# Antibody mutations at a helix–loop–helix surface of a CsbD-like protein

The binder covered the end of one helix, a short loop and the start of the next helix on its target, the CsbD-like domain-containing protein of *Sandaracinus amylolyticus*. All structures and binding outcomes described here were predicted computationally rather than measured.

Target sequence: MTWDDIAARWRQLKGQVKTEFGKLDDDTFDAIGGDRERLVAALEEKYGYPKEHAVQRVDSWVSRLDLRSRPASATATT

Starting antibody Fv: VH: QVQLQESGPGLVKPSETLSLTCTVSGGSISTGGILWGWIRQPPGKGLEWIGSINAEGSTYYNPSLKSRVTISVDTSKNQFSLKMNSMTAADTAVYYCARINNFEEEEEEGKIIRFVGYWGQGTLVTVSS VL: QSALTQPPSVSGAPGQRVAISCTGSSAHIGKGAAVHWYQQLPRTAPKLLIYGSDFRASGVPDRFSGSQSGTSASLVITGLQPEDEADYFCQSADGKTGALVFGTGTKVTVL

A model of the two together, with the target as the first chain:
């Protein structure tokens, strides 16, 4: 997923975002609005991460979103 | 960016109480996953952690100093403070306030990550003999 | 005993590699407590170099690296430069008490 895709789906992703980042309250979630830099800043504020650690955590989450949203060859195995 | 500035007297008489305040700017003292600490360094010597406090007021003290140390936080002023009673010449040191990152490592279960992300510039406190 | 043990000094010529050891009790480093490293230039406050055993803090050159194994951690400086002449401290924490435990310090001299 690109960050444009994430922003477009932000409200649909709320459950997954709050499961991954449980310290984000609803007001913080709304303020992020699917913006990568705002999510990074929210992790710094809520988790006490250094910026580079928050970036790594966000990028890891996005990587897992891509894997979960596109199961490889599910229709091709049969 | 987050900055810390110590303030307080640089000279303390023996047996008196040291009182220092740290003013936090560029960030909130209520930031999650942060401990606010005091660390000292006698001239030409190593670093000694004095104690820490979280935004809710929970304190952790160096056992060797605990009987004479009080750390407090004032979130409305974005400040935290150190009081140390019964000062002696052995307490002459540079005193640093510290923003201590405190979080659990995601990839290694139960591993606590606790380090000083930001230091104040330090203030020399001399105890007159 | 509340200090981590470091060599009092190490030295190297510009461009060389130096390594600084940090050893502690099994209650700290040996139980998987992360080790962090600070650089202290003369008459200045310490500055974070490495946290979480091997992560470089923002703005720290990649010639600085950290590692940890058993009861020991190491800071390595490659391509040693004159500005690297400083005191270096390791630090761990007691997860049970919240105590920060600093190393004894190592002076790095650039020849």
């Amino acid at each position: 997923m690109t960050w444009d895709d994430i922003a477009a789906r932000w409200r649909q992703l709320k459950g997954q975002v709050k499961t991954e980042f449980g310290k984000l309250d609803d007001d913080t979630f709304d303020a992020i609005g699917g913006d990568r830099e705002r999510l990074v800043a929210a992790l710094e504020e809520k988790y006490g991460y250094p910026k580079e650690h928050a970036v790594q955590r966000v990028d890891s989450w996005v990587s897992r979103l891509d894997l979960r949203s596109r199961p490889a060859s599910a229709t091709a195995t049969t | 960016q987050v900055q810390l500035q110590e303030s307080g007297p640089g000279l303390v008489k023996p047996s008196e109480t040291l009182s220092l305040t740290c003013t936090v700017s560029g960030g909130s003292i209520s930031t999650g996953g942060i401990l606010w600490g005091w660390i000292r360094q006698p001239p030409g010597k190593g670093l000694e952690w004095i104690g820490s406090i979280n935004a809710e007021g929970s304190t952790y003290y160096n056992p060797s100093l605990k009987s004479r140390v009080t750390i407090s936080v004032d979130t409305s002023k974005n400040q935290f403070s150190l009081k140390m009673n019964s000062m002696t010449a052995a307490d002459t040191a540079v005193y640093y306030c510290a923003r201590i990152n405190n979080f659990e490592e995601e990839e290694e279960e139960g591993k606590i990550i606790r380090f000083v992300g930001y230091w104040g510039q330090g203030t020399l406190v001399t105890v007159s003999s | 005993q509340s200090a981590l043990t470091q060599p009092p000094s190490v030295s190297g010529a510009p461009g060389q590699r130096v390594a600084i050891s940090c050893t502690g009790s099994s209650a700290h480093i040996g139980k998987g407590a992360a080790v962090h490293w600070y650089q202290q230039l003369p008459r200045t406050a310490p500055k974070l170099l490495i946290y979480g055993s091997d992560f470089r803090a923002s703005g720290v050159p990649d010639r600085f690296s950290g590692s940890q194994s058993g009861t020991s951690a190491s800071l390595v400086i490659t391509g040693l430069q004159p500005e690297d002449e400083a005191d270096y401290f390791c630090q761990s924490a007691d997860g049970k008490t919240g105590a920060l435990v600093f190393g004894t310090g190592t002076k790095v001299t650039v020849l």

Numbering is sequential along each chain, and residues without a heavy-chain or light-chain label belong to the target. Each design was made from and compared with the current lead, initially the starting antibody, and only mutations that gave a new lead were carried forward.

## Design 1: light-chain Tyr51Lys and Phe55Asn

Light-chain Tyr51, in the framework, rested against target Pro50, and light-chain Phe55, in CDR-L2, against Gln56. With both mutations in place, predicted engagement was far worse than for the starting antibody. No reliable pose emerged, possibly because two aromatic surfaces had given way to polar side chains.

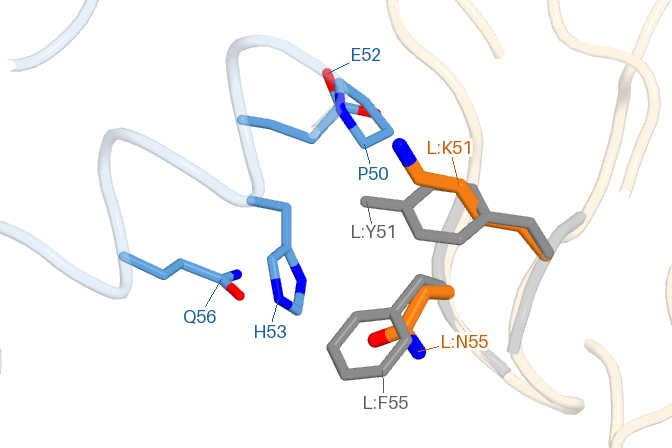
Light-chain Tyr51Lys and Phe55Asn are overlaid on the earlier pose near Pro50 and Gln56, with old side chains gray, new ones orange and target residues blue. Dashes in these pictures mark polar contacts in a single prediction; only those that persist from model to model count as bonds in the text.

## Design 2: heavy-chain Gly33Val

Heavy-chain Gly33, in CDR-H1, grazed Lys46, Tyr47 and Gly48. The valine form was predicted to grip the target less tightly. It could not be placed with confidence, and its branched side chain may have crowded the end of the target helix.

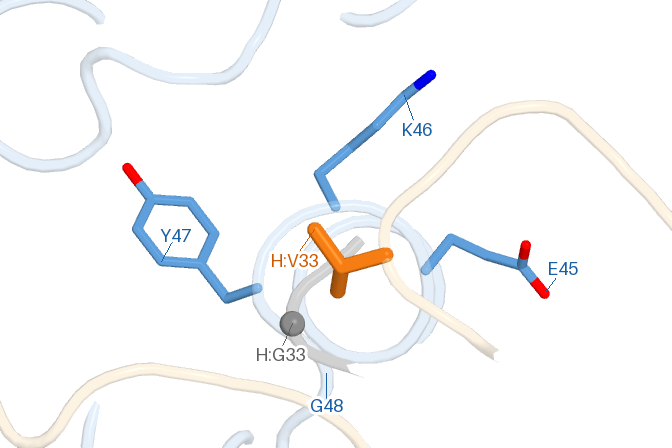
Heavy-chain Gly33Val is shown beside Lys46, Tyr47 and Gly48.

## Design 3: heavy-chain Gly32Glu, Ile113Phe and Gly117Tyr

Heavy-chain Gly32, in CDR-H1, formed backbone hydrogen bonds with Glu45 and Gly48, while heavy-chain Ile113 and Gly117, in CDR-H3, made no lasting contact. With the three mutations, the modelled hold tightened, and this design became the current lead.

Heavy-chain Glu32 formed a salt bridge with Lys46, heavy-chain Tyr117 lay against Pro50 and hydrogen-bonded to Glu52, and heavy-chain Phe113 only brushed His53. Light-chain Tyr51 and Phe55 also gained contacts with His53. Charge pairing and added ring packing plausibly helped, although no mutation was tested alone.

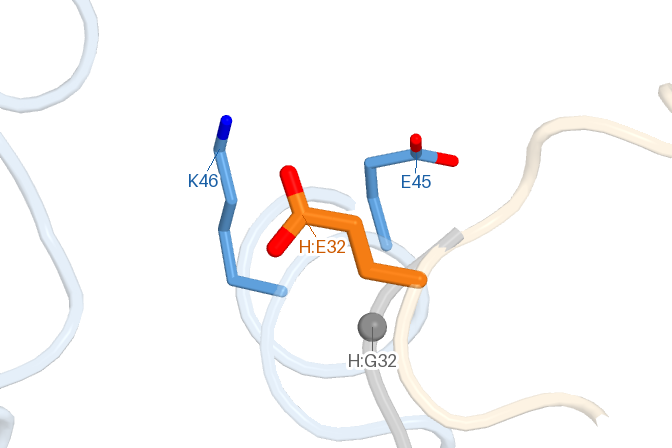
Heavy-chain Gly32Glu is shown with Glu45 and Lys46.

## Design 4: heavy-chain Gly33Tyr, Asn101Ser and Phe103Tyr

Heavy-chain Gly33 skimmed Tyr47 and Gly48. In CDR-H3, heavy-chain Asn101 hydrogen-bonded to the Gly48 backbone, and heavy-chain Phe103 nestled against Tyr49, Pro50 and His53. Once all three were mutated, the predicted interaction was severely undermined. Without a dependable pose, crowding by the tyrosines could not be distinguished from loss of the hydrogen bond.

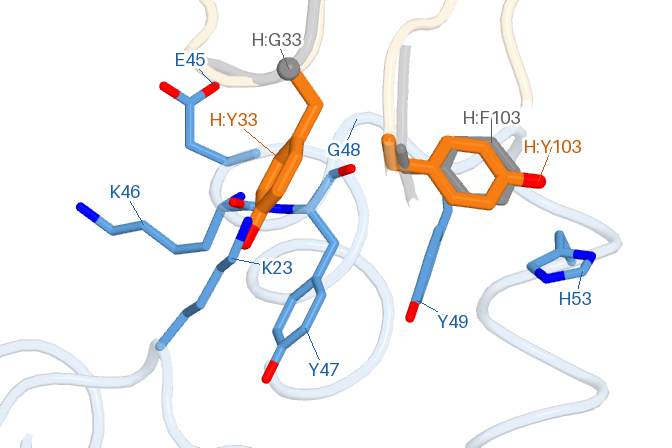
Heavy-chain Phe103Tyr and Gly33Tyr are overlaid on the earlier pose near Tyr47, Tyr49 and His53.

## Design 5: light-chain Phe55Asn

Light-chain Phe55 leaned on His53. With asparagine in place, the target was predicted to be engaged about as well as by the current lead, which was retained. The asparagine scarcely reached Gln56. The ring thus seemed dispensable, pointing to light-chain Tyr51Lys as the likelier problem in design 1.

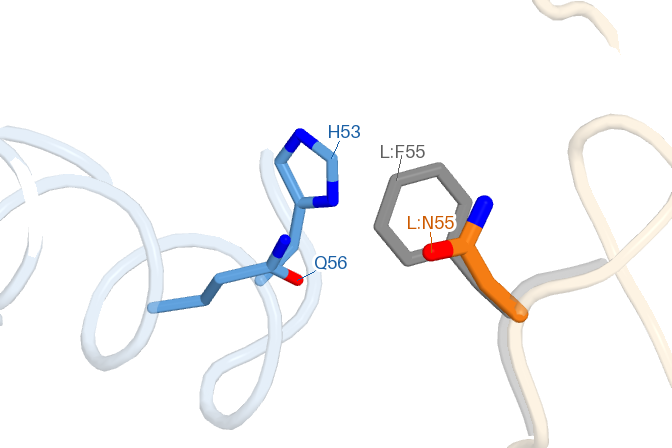
Light-chain Phe55Asn is shown with His53 and Gln56.

## Design 6: heavy-chain Gly33Ala

Heavy-chain Gly33 had only glancing contact with Tyr47 and Gly48. The alanine form gripped more tightly in the prediction and became the current lead. Its methyl group settled against Tyr47, apparently filling a small space that suited valine poorly.

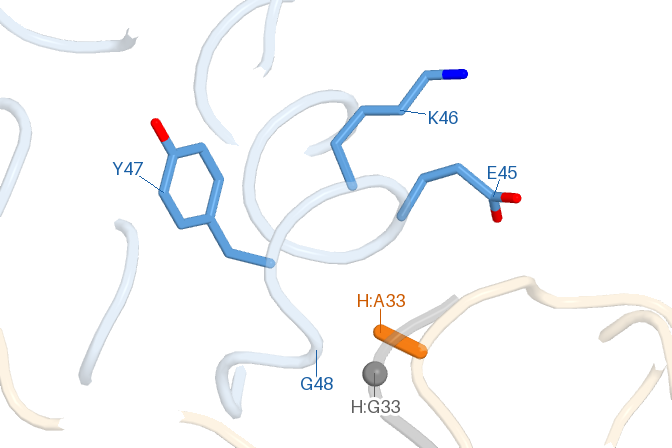
Heavy-chain Gly33Ala is shown beside Tyr47 and Gly48.

## Design 7: heavy-chain Phe103Asn and light-chain Ala57Trp

Heavy-chain Phe103 covered Gly48, Tyr49, Pro50 and His53, while light-chain Ala57, in CDR-L2, grazed Glu52. With both mutations, the computed hold loosened greatly, leaving no credible pose. Loss of the phenyl ring was a plausible cause, although the bulky tryptophan may have contributed.

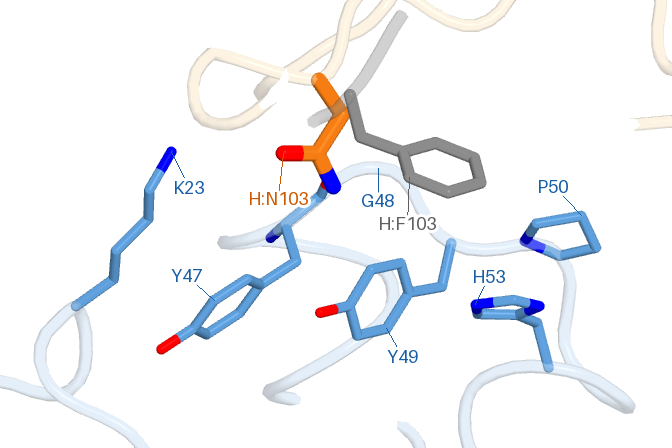
Heavy-chain Phe103Asn is overlaid on the earlier pose near Tyr49, Pro50 and His53.

## Design 8: heavy-chain Thr31Ser, Ala33Pro and Asn102Glu

In CDR-H1, heavy-chain Thr31 and Ala33 contacted Glu45 and Tyr47, respectively. Heavy-chain Asn102, in CDR-H3, brushed Tyr47 and Gly48. Once the mutations were made, the predicted interaction was roughly preserved, and the lead was unchanged.

The proline sat against Tyr47 and Gly48, the serine lost steady contact, and heavy-chain Glu32 lost its salt bridge. Gains and losses may have cancelled.

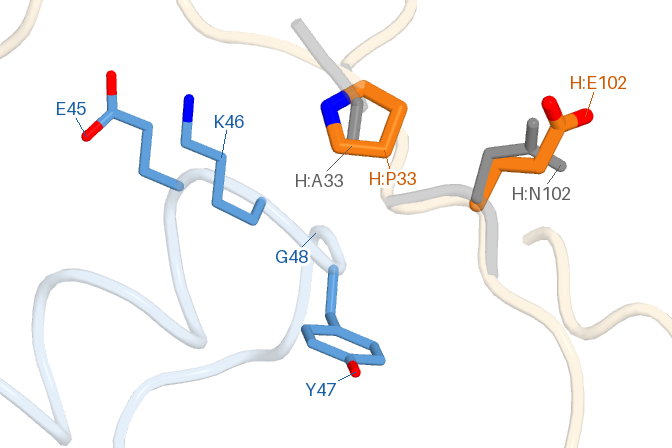
Heavy-chain Ala33Pro and Asn102Glu are shown with Tyr47 and Gly48.

## Design 9: heavy-chain Tyr117Asn and light-chain Ser58Trp

Heavy-chain Tyr117 spanned Pro50 and Glu52, and light-chain Ser58, in CDR-L2, made a backbone hydrogen bond to Glu52. With both replaced, modelled engagement was worse than for the current lead. The asparagine hardly reached Pro50 and the tryptophan only skimmed Glu52, suggesting a cost from lost packing and hydrogen bonding.

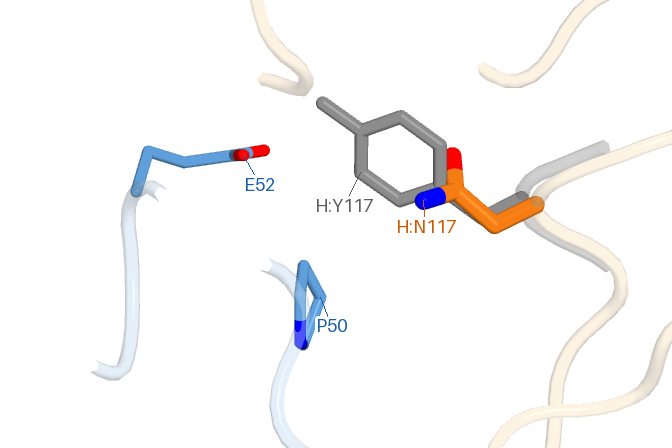
Heavy-chain Tyr117Asn is shown with Pro50 and Glu52.

## Design 10: heavy-chain Glu32Ile and Ala33Asn

Heavy-chain Glu32 paired with Lys46, and heavy-chain Ala33 touched Tyr47. The doubly mutated form was predicted to grip less tightly. The isoleucine met Glu45, while the asparagine kept the Tyr47 contact and hydrogen-bonded to the Glu45 and Lys46 backbones. These gains may not have offset the lost charge and added bulk.

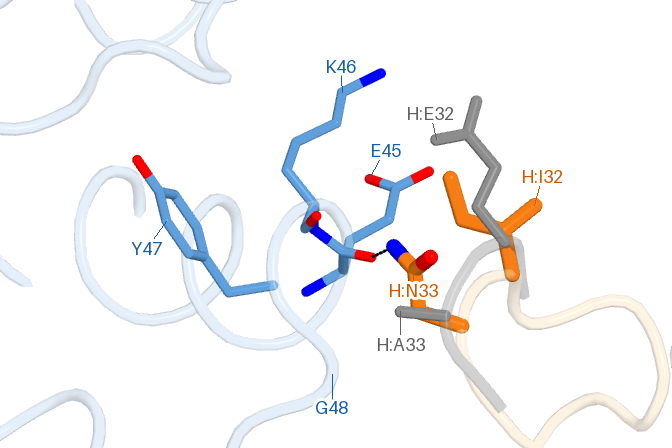
Heavy-chain Ala33Asn and Glu32Ile are shown with Glu45, Lys46 and Tyr47.

## Design 11: heavy-chain Tyr117Leu and light-chain Phe55Tyr

Heavy-chain Tyr117 contacted Pro50 and Glu52, and light-chain Phe55 contacted His53. With these mutations, the predicted hold loosened. Packing against Pro50 and His53 survived, but Glu52 lost its hydrogen bonds to heavy-chain position 117 and light-chain Ser58. Nonpolar contact alone seemed insufficient there.

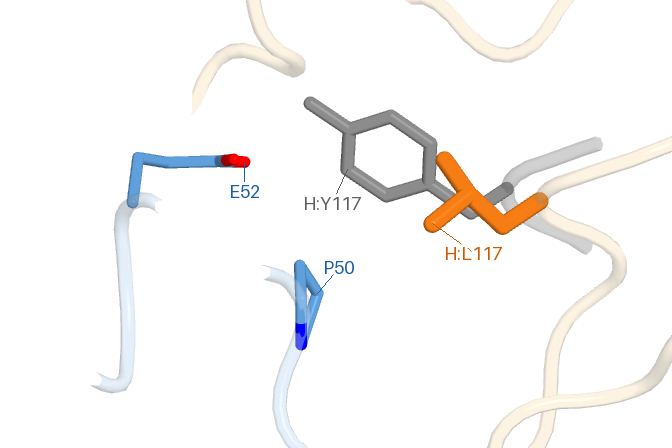
Heavy-chain Tyr117Leu is shown with Pro50 and Glu52.

## Design 12: heavy-chain Thr31Arg and Asn102Arg

Heavy-chain Thr31 rested on Glu45, and heavy-chain Asn102 lightly touched Tyr47 and Gly48. Once both became arginine, the computed interaction was greatly strengthened, giving a new lead.

Heavy-chain Arg31 formed a salt bridge with Glu45, whereas heavy-chain Arg102 stayed peripheral. Nearby, heavy-chain Glu104 gained a salt bridge with Lys23 and a backbone hydrogen bond with Tyr47. Better charge matching and a resettled CDR-H3 may both have contributed.

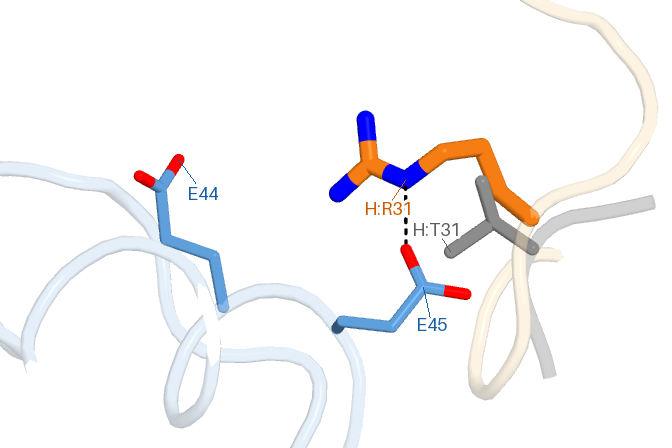
Heavy-chain Thr31Arg is shown with Glu44 and Glu45.

## Design 13: heavy-chain Tyr117Arg with light-chain Ala57Tyr and Ser58His

Heavy-chain Tyr117 and light-chain Ser58 hydrogen-bonded to Glu52, which light-chain Ala57 grazed. With the three mutations in place, predicted engagement was far worse than for the current lead. No trustworthy pose explained the result, but offering Glu52 a positive charge did not rescue this combination.

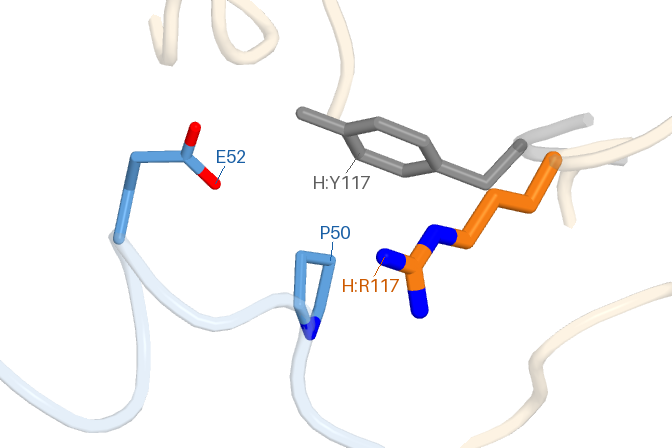
Heavy-chain Tyr117Arg is shown with Pro50 and Glu52.

## Design 14: heavy-chain Arg31Ile

Heavy-chain Arg31 was salt-bridged to Glu45. The isoleucine form gripped less tightly in the model. It still touched Glu45 but could not pair with its charge, and heavy-chain Glu32 lost contacts too. This single mutation supported a contribution from heavy-chain Arg31 in design 12.

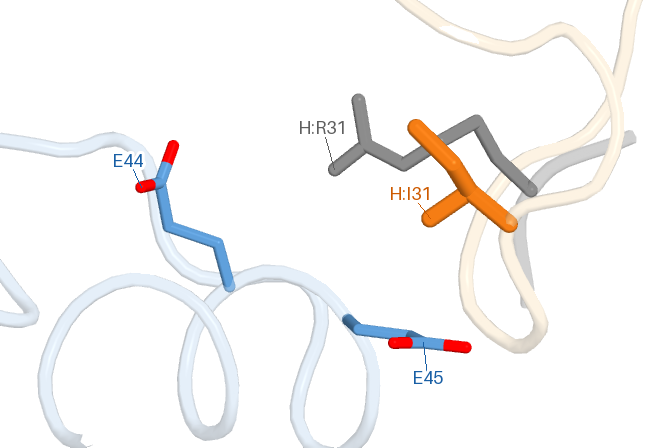
Heavy-chain Arg31Ile is shown with Glu44 and Glu45.

## Design 15: light-chain Tyr51Ser and Phe55Met

Light-chain Tyr51 lay against Pro50 and His53 and hydrogen-bonded to Glu52, while light-chain Phe55 touched His53. With both mutations, the modelled hold loosened sharply.

The serine hydrogen-bonded to His53 and the methionine reached Glu52, His53 and Gln56, but neither covered Pro50. Given design 5, loss of the tyrosine was the likelier cause.

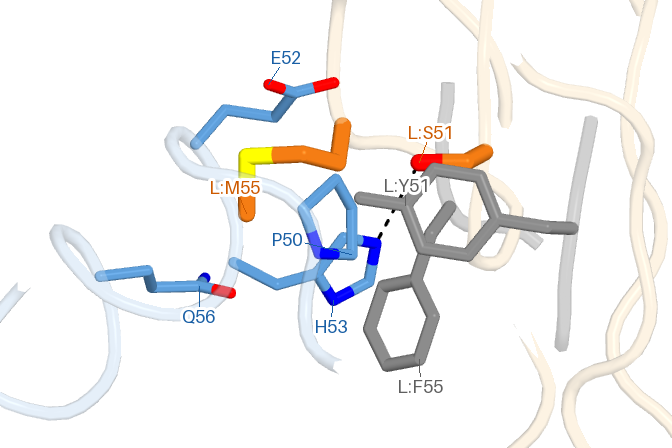
Light-chain Tyr51Ser and Phe55Met are shown with Pro50, Glu52, His53 and Gln56.

## Design 16: heavy-chain Phe103Ala and Tyr117Met

Heavy-chain Phe103 and Tyr117 both pressed on Pro50, the former also meeting Tyr49 and His53, the latter Glu52. Once both were replaced, the predicted interaction was badly undermined. The binder's placement became uncertain, perhaps because too much aromatic packing around the proline had been removed.

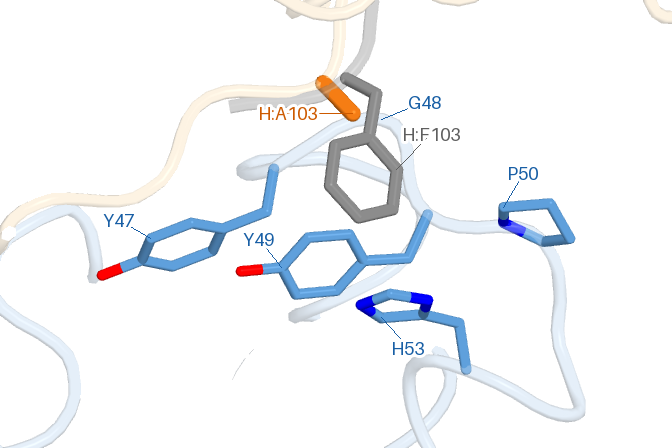
Heavy-chain Phe103Ala is shown with Tyr49, Pro50 and His53.

## Design 17: heavy-chain Glu32Asn

Heavy-chain Glu32 paired with Lys46 but also lay near the like-charged Glu45. With asparagine in place, computed engagement was far worse than for the current lead.

The asparagine merely rested on Glu45, and the salt bridges of heavy-chain Arg31 and Glu104 also disappeared. The glutamate seemed to support a wider charged network, outweighing any local repulsion.

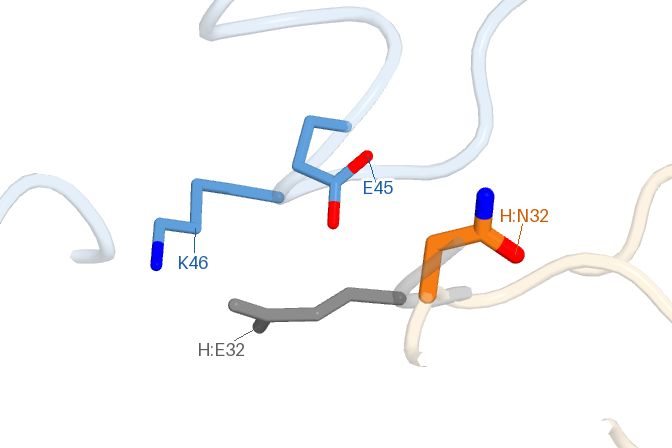
Heavy-chain Glu32Asn is shown with Glu45 and Lys46.

## Design 18: heavy-chain Phe103Pro and light-chain Phe55Tyr

Heavy-chain Phe103 covered Tyr49, Pro50 and His53, and light-chain Phe55 adjoined His53. The mutated form was predicted to grip far less tightly and had no reliable pose. Proline removed an aromatic surface and may have distorted CDR-H3, although its effect was not isolated.

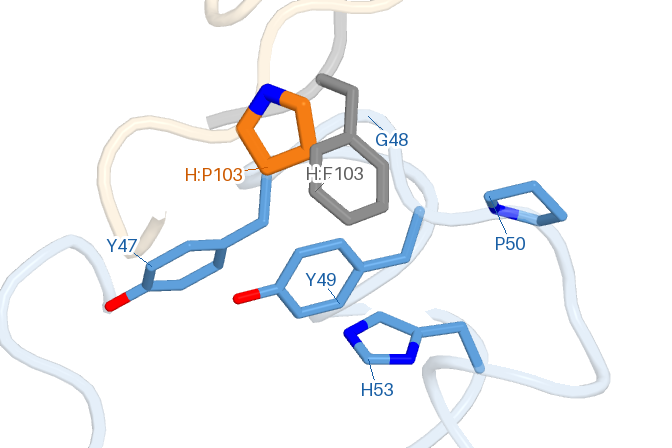
Heavy-chain Phe103Pro is shown with Tyr49, Pro50 and His53.

## Heavy-chain Thr31Arg, Gly32Glu, Gly33Ala, Asn102Arg, Ile113Phe and Gly117Tyr combined

Design 12, which included the mutations of designs 3 and 6, was the best overall. Its interface was modelled with confidence, and its predicted binding was far better than that of the starting antibody.

Final sequence: VH: QVQLQESGPGLVKPSETLSLTCTVSGGSISREAILWGWIRQPPGKGLEWIGSINAEGSTYYNPSLKSRVTISVDTSKNQFSLKMNSMTAADTAVYYCARINRFEEEEEEGKIFRFVYYWGQGTLVTVSS VL: QSALTQPPSVSGAPGQRVAISCTGSSAHIGKGAAVHWYQQLPRTAPKLLIYGSDFRASGVPDRFSGSQSGTSASLVITGLQPEDEADYFCQSADGKTGALVFGTGTKVTVL

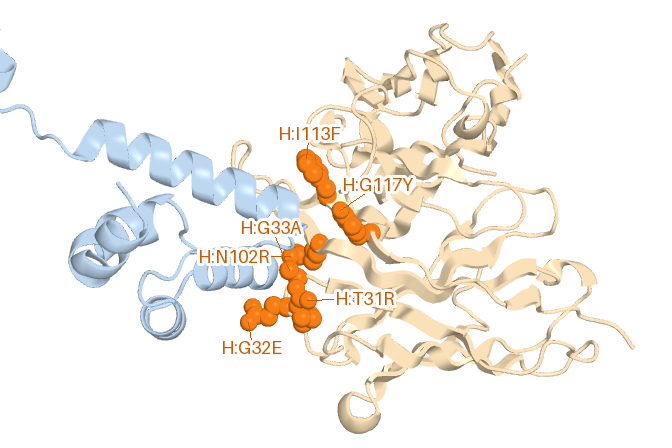
The final complex is shown with the target pale blue, the binder pale orange and side chains that differ from the start as orange spheres.

The predictions favored aromatic side chains around target Pro50: phenylalanine at heavy-chain position 103, and tyrosines at heavy-chain 117 and light-chain 51 that also hydrogen-bonded to Glu52. Every design replacing one of these fared worse, although each carried other mutations. Heavy-chain Phe115 added packing, and heavy-chain Asn101 bonded to the loop backbone, while light-chain position 55 tolerated loss of its ring.

Around this core, the models favored complementary charges, with heavy-chain Arg31, Glu32, Glu104 and Glu106 facing target Glu45, Lys46, Lys23 and Arg57, respectively. Only the first two pairings were probed by mutation. Heavy-chain position 33 preferred a compact residue against Tyr47, with alanine favored and proline tolerated in combination. The predictions argued against bulkier side chains there, against neutralizing heavy-chain positions 31 or 32, and against stripping the rings from around Pro50.